The target is the bifunctional pyr operon transcriptional regulator/uracil phosphoribosyltransferase PyrR from Verrucomicrobiota.

Target sequence: MTTAQPPSHEEIAEAINRLVLDLAEAYSESENVVVIAIARGGVELGKRISSALGDKLGREIPCGVVDISFHRDDISSNPVPHIQTFANLPFDVEEKTVILVDDVIFSGRSVRAALNEIFDQGRPKKVSLAVLIDRGGRSLPIQADFTGMTLKLASNELIKVYLDDSSSSEDSVSITS

Starting antibody Fv, numbered sequentially along each chain: VH: QVQLVQSGAELKKPGSSVKVSCKASGYTFTLHTMNWVKQAPGQGLEWIGRIFPLDSAIHYNQDFKDKATLTVDKSTNTAYMELSSLRSEDTAVYYCARGENMYADDWGQGTLVTVSS VL: DIQMTQSPSTLSASVGDRVTITCKASENIEISLSWYQQKPGKAPKLLIYGASTLQTGVPSRFSGSGSGTDFTLTISSLQPDDFATYYCGQYLVVPLTFGQGTKVEVK

A model of the two together, with the target as the first chain:
């Protein structure tokens, strides 16, 4: 059980701003930069990051999506054994500098599944991980390279991130037990 | 919904300056460039430059680097373009336009600047 | 700077016609091309980005194709609302550059 208050929409916006500036600094001289968002929670964040990063750097940053819904690694929380990984990438990953984006990192299993799908498609030059929230509770040796904020949550607490596709003033985070 | 509302038409004399405003709403102002585009009468579109409001970073078209100055006020979500040393060839409609991963997706209604000599 | 050249400069057409406008870039811009529609006294309106992706709210009679240096905007069945000037623009790199425009007018 945590006593942490969910971040306000202003705190979410500040964290996203920081992510964009940190990524721009890290990749200002990199070529062939692309964003891949982990669906579903990471899709809106990935779109915002790719758009803002492209504008900041003065070059287009494509954004693709990897959907790992019902992945085998999720079977303990989704008892149906129907697993399918799907990628919708408007680019070849070969030789790309990939920024992998998710809204929350928890166990690390979603990130591992996304990495597997990416490397099945080709050999990127580099993959870095950016997340809005690191909530702790890792089951794998996986760490984000860029983190918007860190929340220490108990193992029985659930976190949901909502990023509105029209207005950031509607962005929210909820924490439930 | 994205809205960009520009200041009204200006009638100016040669040698003076003008400051056009573009007030943005309906999106995260800091994370999209604001672009400025010139359209002279009967002519096409010419990109002037853009500003990234989060840190005020600017890219100018070299043809306008000595003509235009771009600024923002993040507290009011407003972008500004100042044109200096006005000449008759500066007569045009000037648009602000929101950047979306480099391309302009939403445009202001335009501001006519007329330079009469 | 990347130069964008449109053809034709003016096109006369009737309602129901299939209209095709081409845009050529002086350098490879991959798919970083947008199409805009502009009516007299109005701001440009984004129709297509990424060479072929339709902007939300744009009628499906508009389509775009091409990659590299050669691009096409197609209106499958011209409607009265489609008489306007059309511009392509590249956004691969700054400075952003536009074609000179194609005016589609009543035959």
């Amino acid at each position: 059980m945590t006593t942490a208050q969910p971040p306000s929409h202003e705190e979410i916006a500040e964290a996203i701003n920081r992510l964009v500036l940190d990524l721009a600094e890290a990749y200002s001289e990199s070529e062939n930069v692309v964003v891949i968002a982990i669906a579903r929670g990471g899709v809106e964040l990935g779109k915002r990051i790719s758009s803002a990063l492209g504008d900041k750097l003065g070059r287009e940053i494509p954004c693709g999506v990897v959907d790992i819904s019902f992945h085998r690694d999720d079977i303990s929380s989704n008892p149906v054994p129907h697993i399918q990984t799907f990628a919708n990438l408007p680019f070849d990953v070969e030789e790309k500098t990939v920024i992998l984006v998710d809204d929350v990192i928890f166990s690390g299993r979603s990130v591992r599944a996304a990495l597997n799908e990416i490397f099945d498609q080709g050999r990127p030059k580099k993959v870095s991980l950016a997340v809005l929230i690191d909530r702790g509770g890792r089951s794998l040796p996986i760490q984000a390279d860029f983190t918007g904020m860190t929340l220490k949550l108990a193992s029985n607490e659930l976190i949901k991130v909502y990023l509105d596709d029209s207005s950031s003033s509607e962005d929210s985070v909820s924490i439930t037990s | 919904q994205v809205q960009l509302v520009q200041s009204g038409a200006e009638l100016k004399k040669p040698g003076s300056s003008v400051k056009v405003s573009c007030k943005a709403s309906g999106y995260t102002f800091t994370l999209h460039t604001m672009n400025w585009v010139k359209q002279a009468p009967g002519q096409g579109l010419e990109w002037i430059g853009r500003i990234f409001p989060l840190d005020s970073a600017i890219h100018y078209n070299q043809d306008f680097k000595d003509k235009a100055t771009l600024t923002v006020d993040k507290s009011t979500n407003t972008a500004y373009m100042e044109l200096s040393s006005l000449r008759s060839e500066d007569t045009a409609v000037y648009y602000c336009a929101r950047g979306e991963n480099m391309y302009a997706d939403d445009w202001g209604q335009g501001t006519l600047v007329t330079v009469s000599s | 700077d990347i130069q964008m050249t449109q053809s034709p400069s003016t096109l006369s057409a009737s309602v129901g016609d299939r209209v095709t406008i081409t845009c050529k870039a002086s350098e490879n811009i991959e798919i970083s091309l947008s199409w805009y529609q502009q009516k007299p006294g109005k701001a440009p309106k984004l129709l297509i980005y990424g060479a072929s992706t339709l902007q939300t709210g744009v009628p499906s009679r508009f389509s775009g194709s091409g990659s590299g240096t050669d691009f096409t905007l197609t209106i499958s069945s011209l409607q009265p609302d489609d008489f306007a000037t059309y511009y392509c623009g590249q956004y691969l790199v700054v400075p952003l550059t536009f074609g000179q425009g194609t005016k589609v007018e009543v035959k």

All structures and effects on binding described here are computed predictions, not laboratory measurements.

## Round 1: heavy T28N, L31I and F52W

In the starting design, the first parent, heavy Thr28 hydrogen-bonds to target Ser168. Heavy Leu31 rests on target Asn17, Val20 and Ala52, and heavy Phe52 on target Ala52, Asp55 and Lys56. Mutating all three is predicted to destabilize the complex greatly. Asn28 bonds to target Asn17 instead, Ile31 loses Val20, and Trp52 reaches Val20 but leaves Ala52 and Asp55. No single mutation can be blamed.

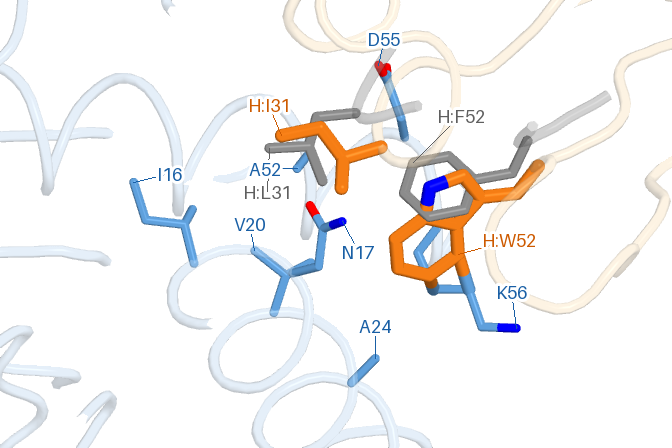
Heavy F52W and L31I near target Asn17, Val20 and Lys56, with old side chains gray, new ones orange and target residues blue. Throughout, dashed lines are the polar contacts of just the one model drawn; the text goes by what most predictions agree on, which may be fewer bonds.

## Round 2: heavy T33G

Heavy Thr33 lies against target Asp55 and hydrogen-bonds to it through both backbone and side chain. With glycine, predicted affinity is higher, and this design becomes the parent. The backbone bond survives, while heavy Phe52 gains contact with target Val20 and heavy His59 with target Leu57. Removing the side chain probably lets neighboring residues settle more closely.

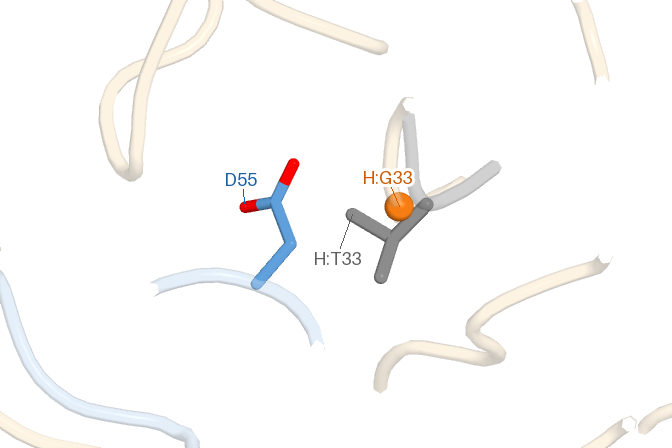
Heavy T33G beside target Asp55.

## Round 3: heavy A57S

Heavy Ala57 touches target Lys56. Serine is predicted to stabilize the complex and is carried forward. Its hydroxyl hydrogen-bonds to the lysine, likely supplying a useful polar partner with little added bulk.

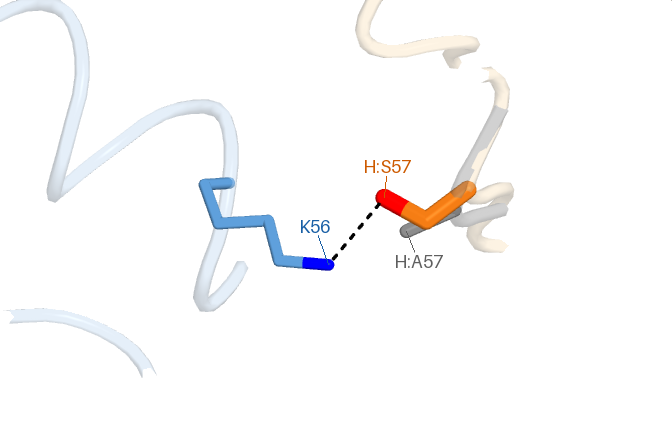
Heavy A57S beside target Lys56.

## Round 4: heavy F52L

The ring of heavy Phe52 spans target Val20, Ala52, Asp55 and Lys56. Leucine lowers predicted affinity, so the parent stands. Of these contacts only Lys56 remains, and heavy Ser57 loses its hydrogen bond. Leucine seems too small to cover the patch.

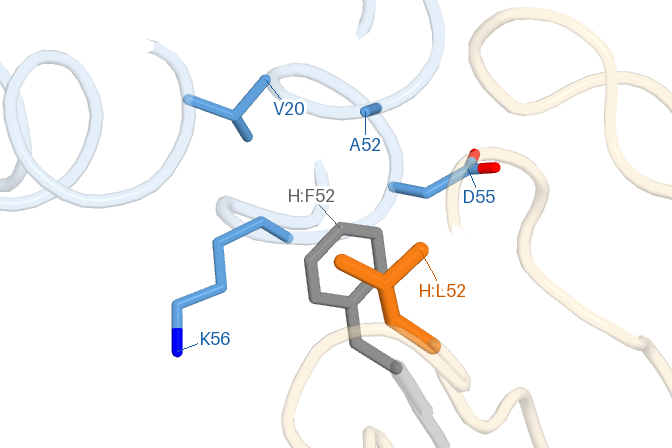
Heavy F52L with target Val20, Ala52, Asp55 and Lys56.

## Round 5: heavy F52L, light S32Q and L92Y

The same heavy Phe52 mutation now accompanies changes at light Ser32, which hydrogen-bonds to target Glu60, and light Leu92, which pairs backbones with that glutamate. Predicted affinity is much lower. Leu52 misses target Val20, Gln32 touches Glu60 without bonding, and Tyr92 loses the backbone pairing. The light-chain losses may compound the cost of F52L.

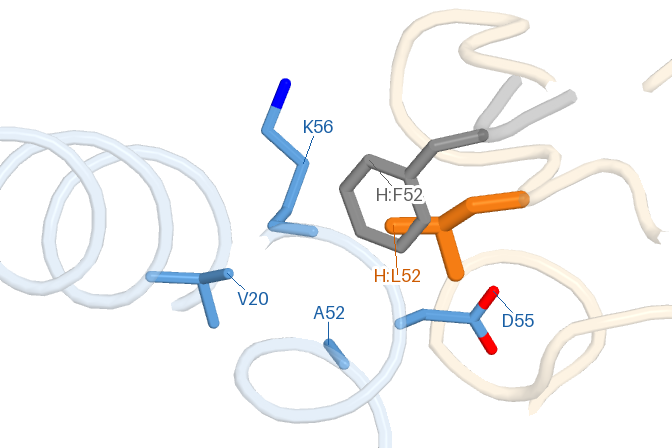
Heavy F52L among target Val20, Ala52, Asp55 and Lys56.

## Round 6: light S32A

This mutation removes the hydroxyl through which light Ser32 bonds to target Glu60. Predicted affinity is essentially unchanged, and the parent is retained. Alanine only grazes Glu60, suggesting that the bond contributes little.

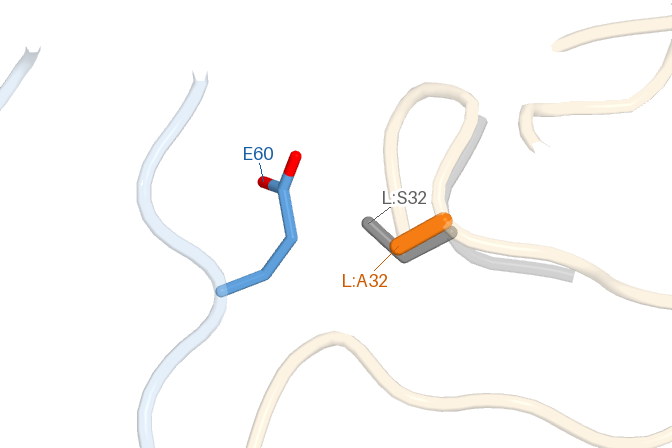
Light S32A beside target Glu60.

## Round 7: light V93R

Light Val93 makes glancing contact with target Gly58 and Arg59. Arginine leaves predicted affinity about level and is not adopted. It lies against target Arg59, where like charges may offset the added contact.

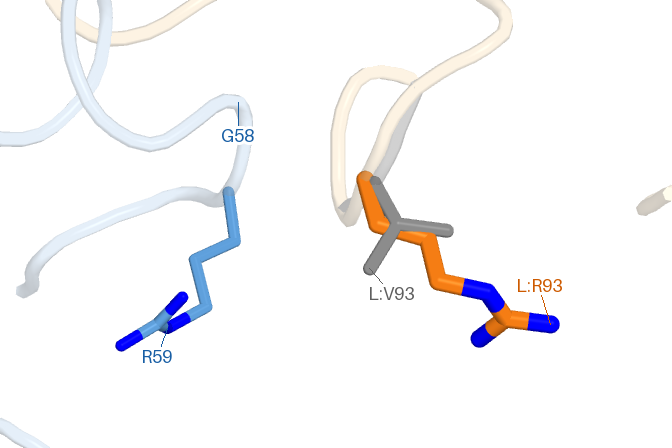
Light V93R near target Gly58 and Arg59.

## Round 8: heavy S57F

Heavy Ser57 hydrogen-bonds to target Lys56. Phenylalanine is predicted to destabilize the complex. The ring leans on the lysine but cannot replace the bond, and heavy His59 loses target Leu57. A small polar group appears to fit better.

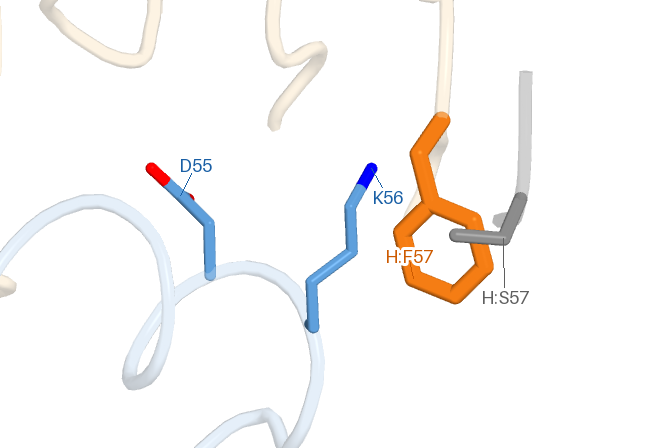
Heavy S57F near target Asp55 and Lys56.

## Round 9: heavy F52W and L54I, light V93T

Heavy Phe52 covers its patch around target Ala52, heavy Leu54 contacts target Asn17 and Leu21, and light Val93 skims target Gly58 and Arg59. Together, the mutations sharply lower predicted affinity. Trp52 loses target Val20 and Lys56, and Ile54 loses Leu21. The lost packing probably outweighs a new bond from Thr93 to the target Gly58 backbone.

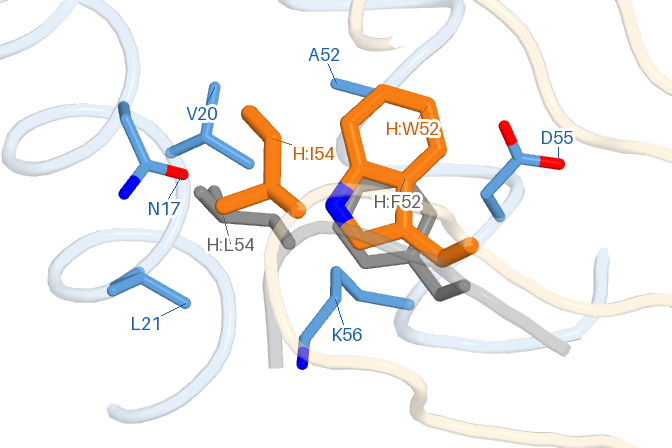
Heavy F52W and L54I with target Asn17, Val20, Leu21 and Lys56.

## Round 10: heavy G26R and L31N, light V94K

Heavy Gly26 brushes target Ser166, heavy Leu31 touches target Ala52, and light Val94 rests on target Gly58 and pairs backbones with it. The combination is predicted to destabilize the complex severely. The antibody cannot be placed reliably, so contacts offer no explanation.

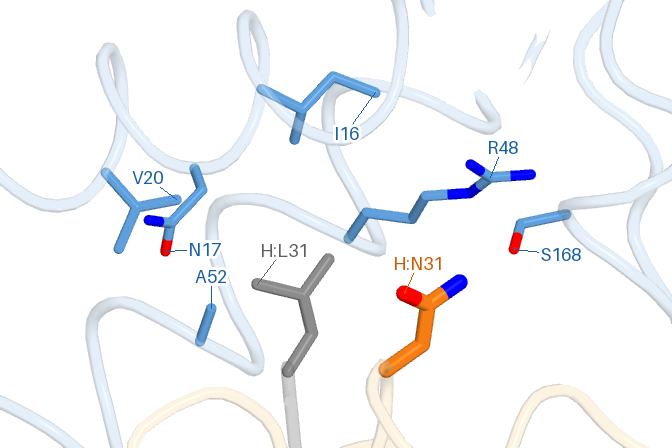
Heavy L31N with target Asn17, Val20 and Ala52.

## Round 11: heavy G33H

Heavy Gly33 bonds to target Asp55 through its backbone. Histidine gives far lower predicted affinity. No dependable binding geometry emerges, but crowding is plausible at a position where glycine already outperforms threonine.

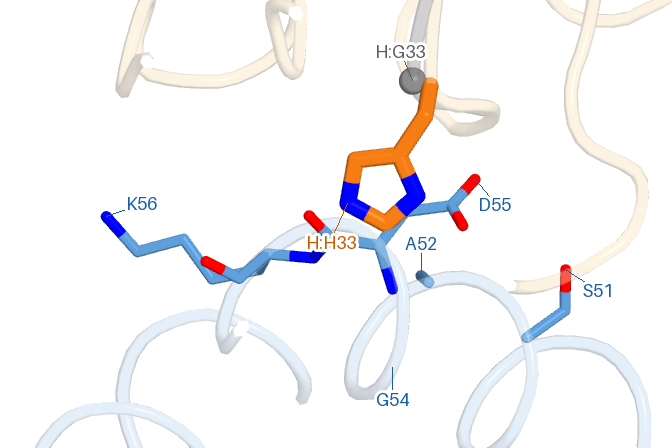
Heavy G33H overlaid on the parent's pose, near target Ser51, Ala52 and Asp55.

## Round 12: heavy M102Q and D105A, light V93R

Heavy Met102 lies along target Gly54, Gly58, Arg59 and Glu60, with its backbone bonded to target Asp55. Heavy Asp105 has no consistent target contact, and light Val93 scarcely reaches target Gly58 and Arg59. The set is predicted to stabilize the complex, and all three mutations enter the parent.

Gln102 keeps methionine's contacts and adds hydrogen bonds to the backbone of target Gly58 and Arg59, while Ala105 stays out of contact and Arg93 remains marginal. Heavy His59 gains a bond to the target Lys56 backbone, and light Ser32 loses its bond to Glu60. An amide suits exposed loop backbone, so glutamine is the likeliest contributor, although its effect is not isolated.

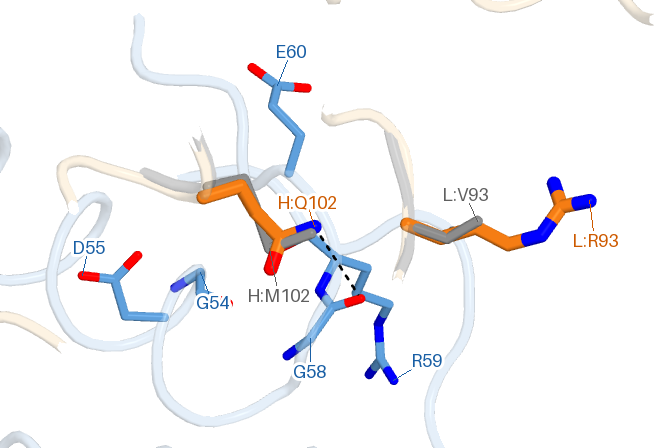
Heavy M102Q and light V93R with target Gly54, Gly58, Arg59 and Glu60.

## Round 13: light S32A

In the new parent, light Ser32 hardly touches target Glu60. Alanine again makes no appreciable difference to predicted affinity, and serine stays. Ala32 now rests on Glu60 while heavy Gln102 loses that contact, possibly an even trade.

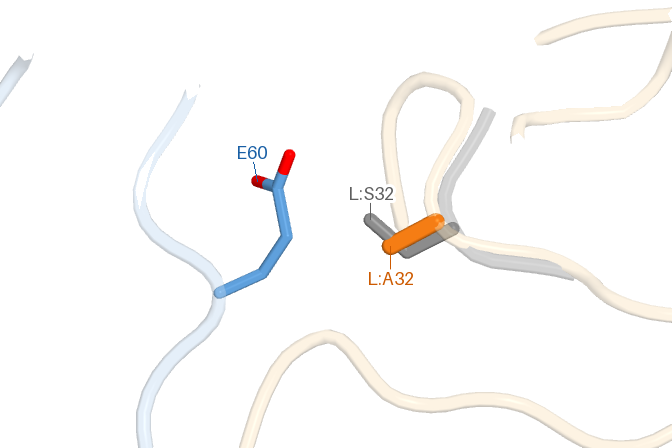
Light S32A next to target Glu60.

## Round 14: heavy S57R

Heavy Ser57 still bonds to target Lys56. Predicted affinity falls steeply with arginine. The resulting geometry is uncertain, but a long cationic side chain could both crowd and repel the lysine.

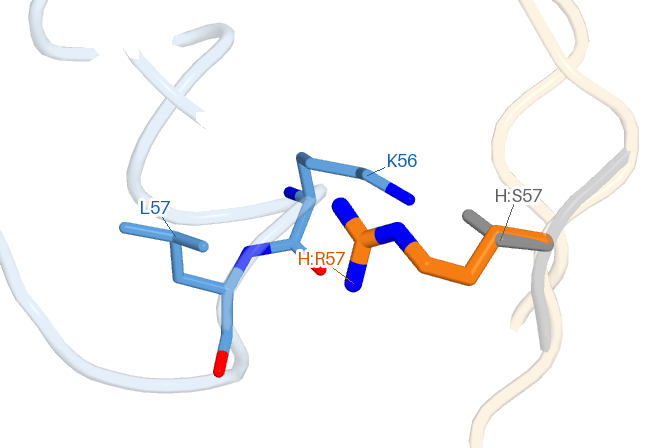
Heavy S57R overlaid on the parent's pose, beside target Lys56 and Leu57.

## Round 15: light Y91N

Light Tyr91 sits against target Glu60. Asparagine is predicted to leave the complex about as stable, so the parent is kept. Asn91 and light Ser32 both hydrogen-bond to Glu60, perhaps compensating for the missing ring.

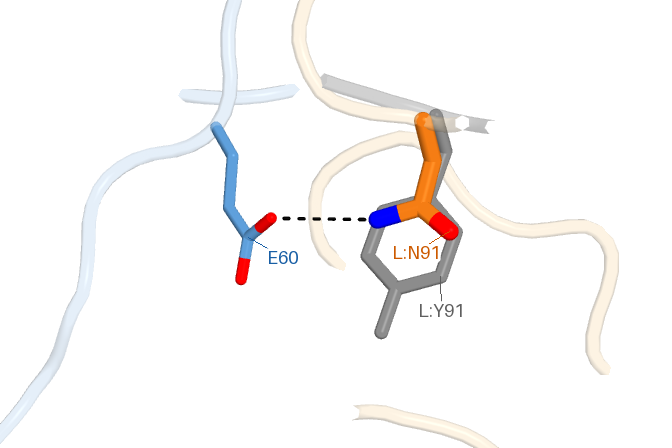
Light Y91N beside target Glu60.

## Round 16: heavy G99V and N101F, light Y91L

Heavy Gly99 grazes target Asp55, and light Tyr91 contacts target Glu60. Heavy Asn101 nestles against target Ser51, Glu60 and Ile61, bonding through its backbone to Ser51 and Asp55 and through its side chain to the Ile61 backbone. Predicted affinity is much lower for the triple mutant. Phe101 touches target Lys47 and Ser51 without those bonds, while Val99 and Leu91 make only faint contact. Losing the asparagine's network is a plausible, though unisolated, cause.

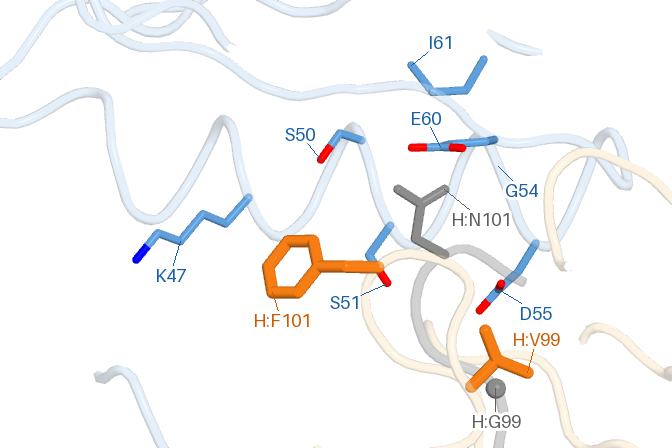
Heavy N101F and G99V with target Lys47, Ser51, Asp55 and Ile61.

## Round 17: heavy G33V and S57V, light R93V

Heavy Gly33 and Ser57 bond to target Asp55 and Lys56, respectively, and light Arg93 brushes target Gly58 and Arg59. Valine at all three sites is predicted to destabilize the complex strongly. Val33 keeps the backbone bond but presses on Asp55, Val57 loses its bond, and Val93 has no lasting contact. Heavy Phe52 also leaves target Val20 and Ala52, consistent with bulk at heavy position 33 displacing its neighbors.

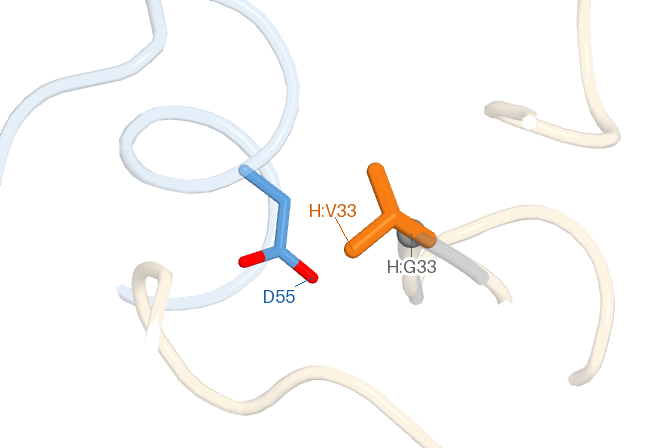
Heavy G33V beside target Asp55.

## What the target favors

The best design comes from round 12 and carries heavy T33G, A57S, M102Q and D105A with light V93R. Its predicted affinity is far higher than that of the starting design, and its interface is modelled with confidence.

Final sequence: VH: QVQLVQSGAELKKPGSSVKVSCKASGYTFTLHGMNWVKQAPGQGLEWIGRIFPLDSSIHYNQDFKDKATLTVDKSTNTAYMELSSLRSEDTAVYYCARGENQYAADWGQGTLVTVSS VL: DIQMTQSPSTLSASVGDRVTITCKASENIEISLSWYQQKPGKAPKLLIYGASTLQTGVPSRFSGSGSGTDFTLTISSLQPDDFATYYCGQYLRVPLTFGQGTKVEVK

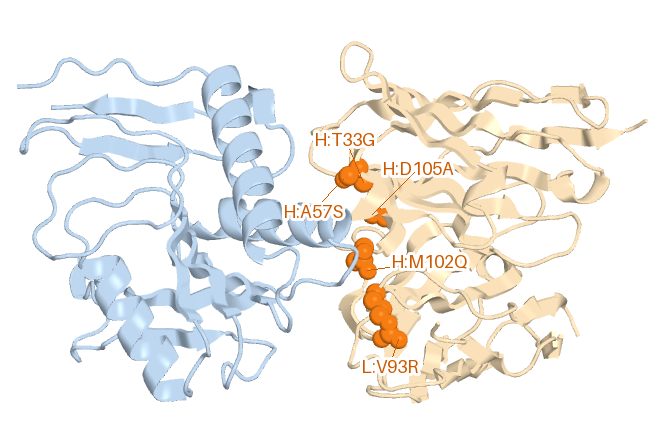
The final complex, with the target pale blue, the binder pale orange and side chains that differ from the start as orange spheres.

The predictions favor a close fit around target Asp55 and Lys56, at the end of a helix, together with hydrogen bonds to the backbone of the following loop. On the heavy chain, they prefer glycine at 33 facing target Asp55, a small hydroxyl side chain at 57, and phenylalanine at 52 reaching from target Val20 to Lys56. Heavy Leu31 and Leu54 extend the nonpolar contact, and heavy Asp55 forms a salt bridge with target Lys56. Amides at heavy 101 and 102 appear to suit the loop, although that evidence comes from combined mutations.

On the light chain, Leu92 and Val94 pair backbones with the same loop, while positions 32, 91 and 93 tolerate the single mutations tried. The predictions argue against bulk at heavy 33, large or cationic residues at heavy 57, and leucine at heavy 52. Tryptophan at heavy 52 is also suspect, though it is tested only in combination.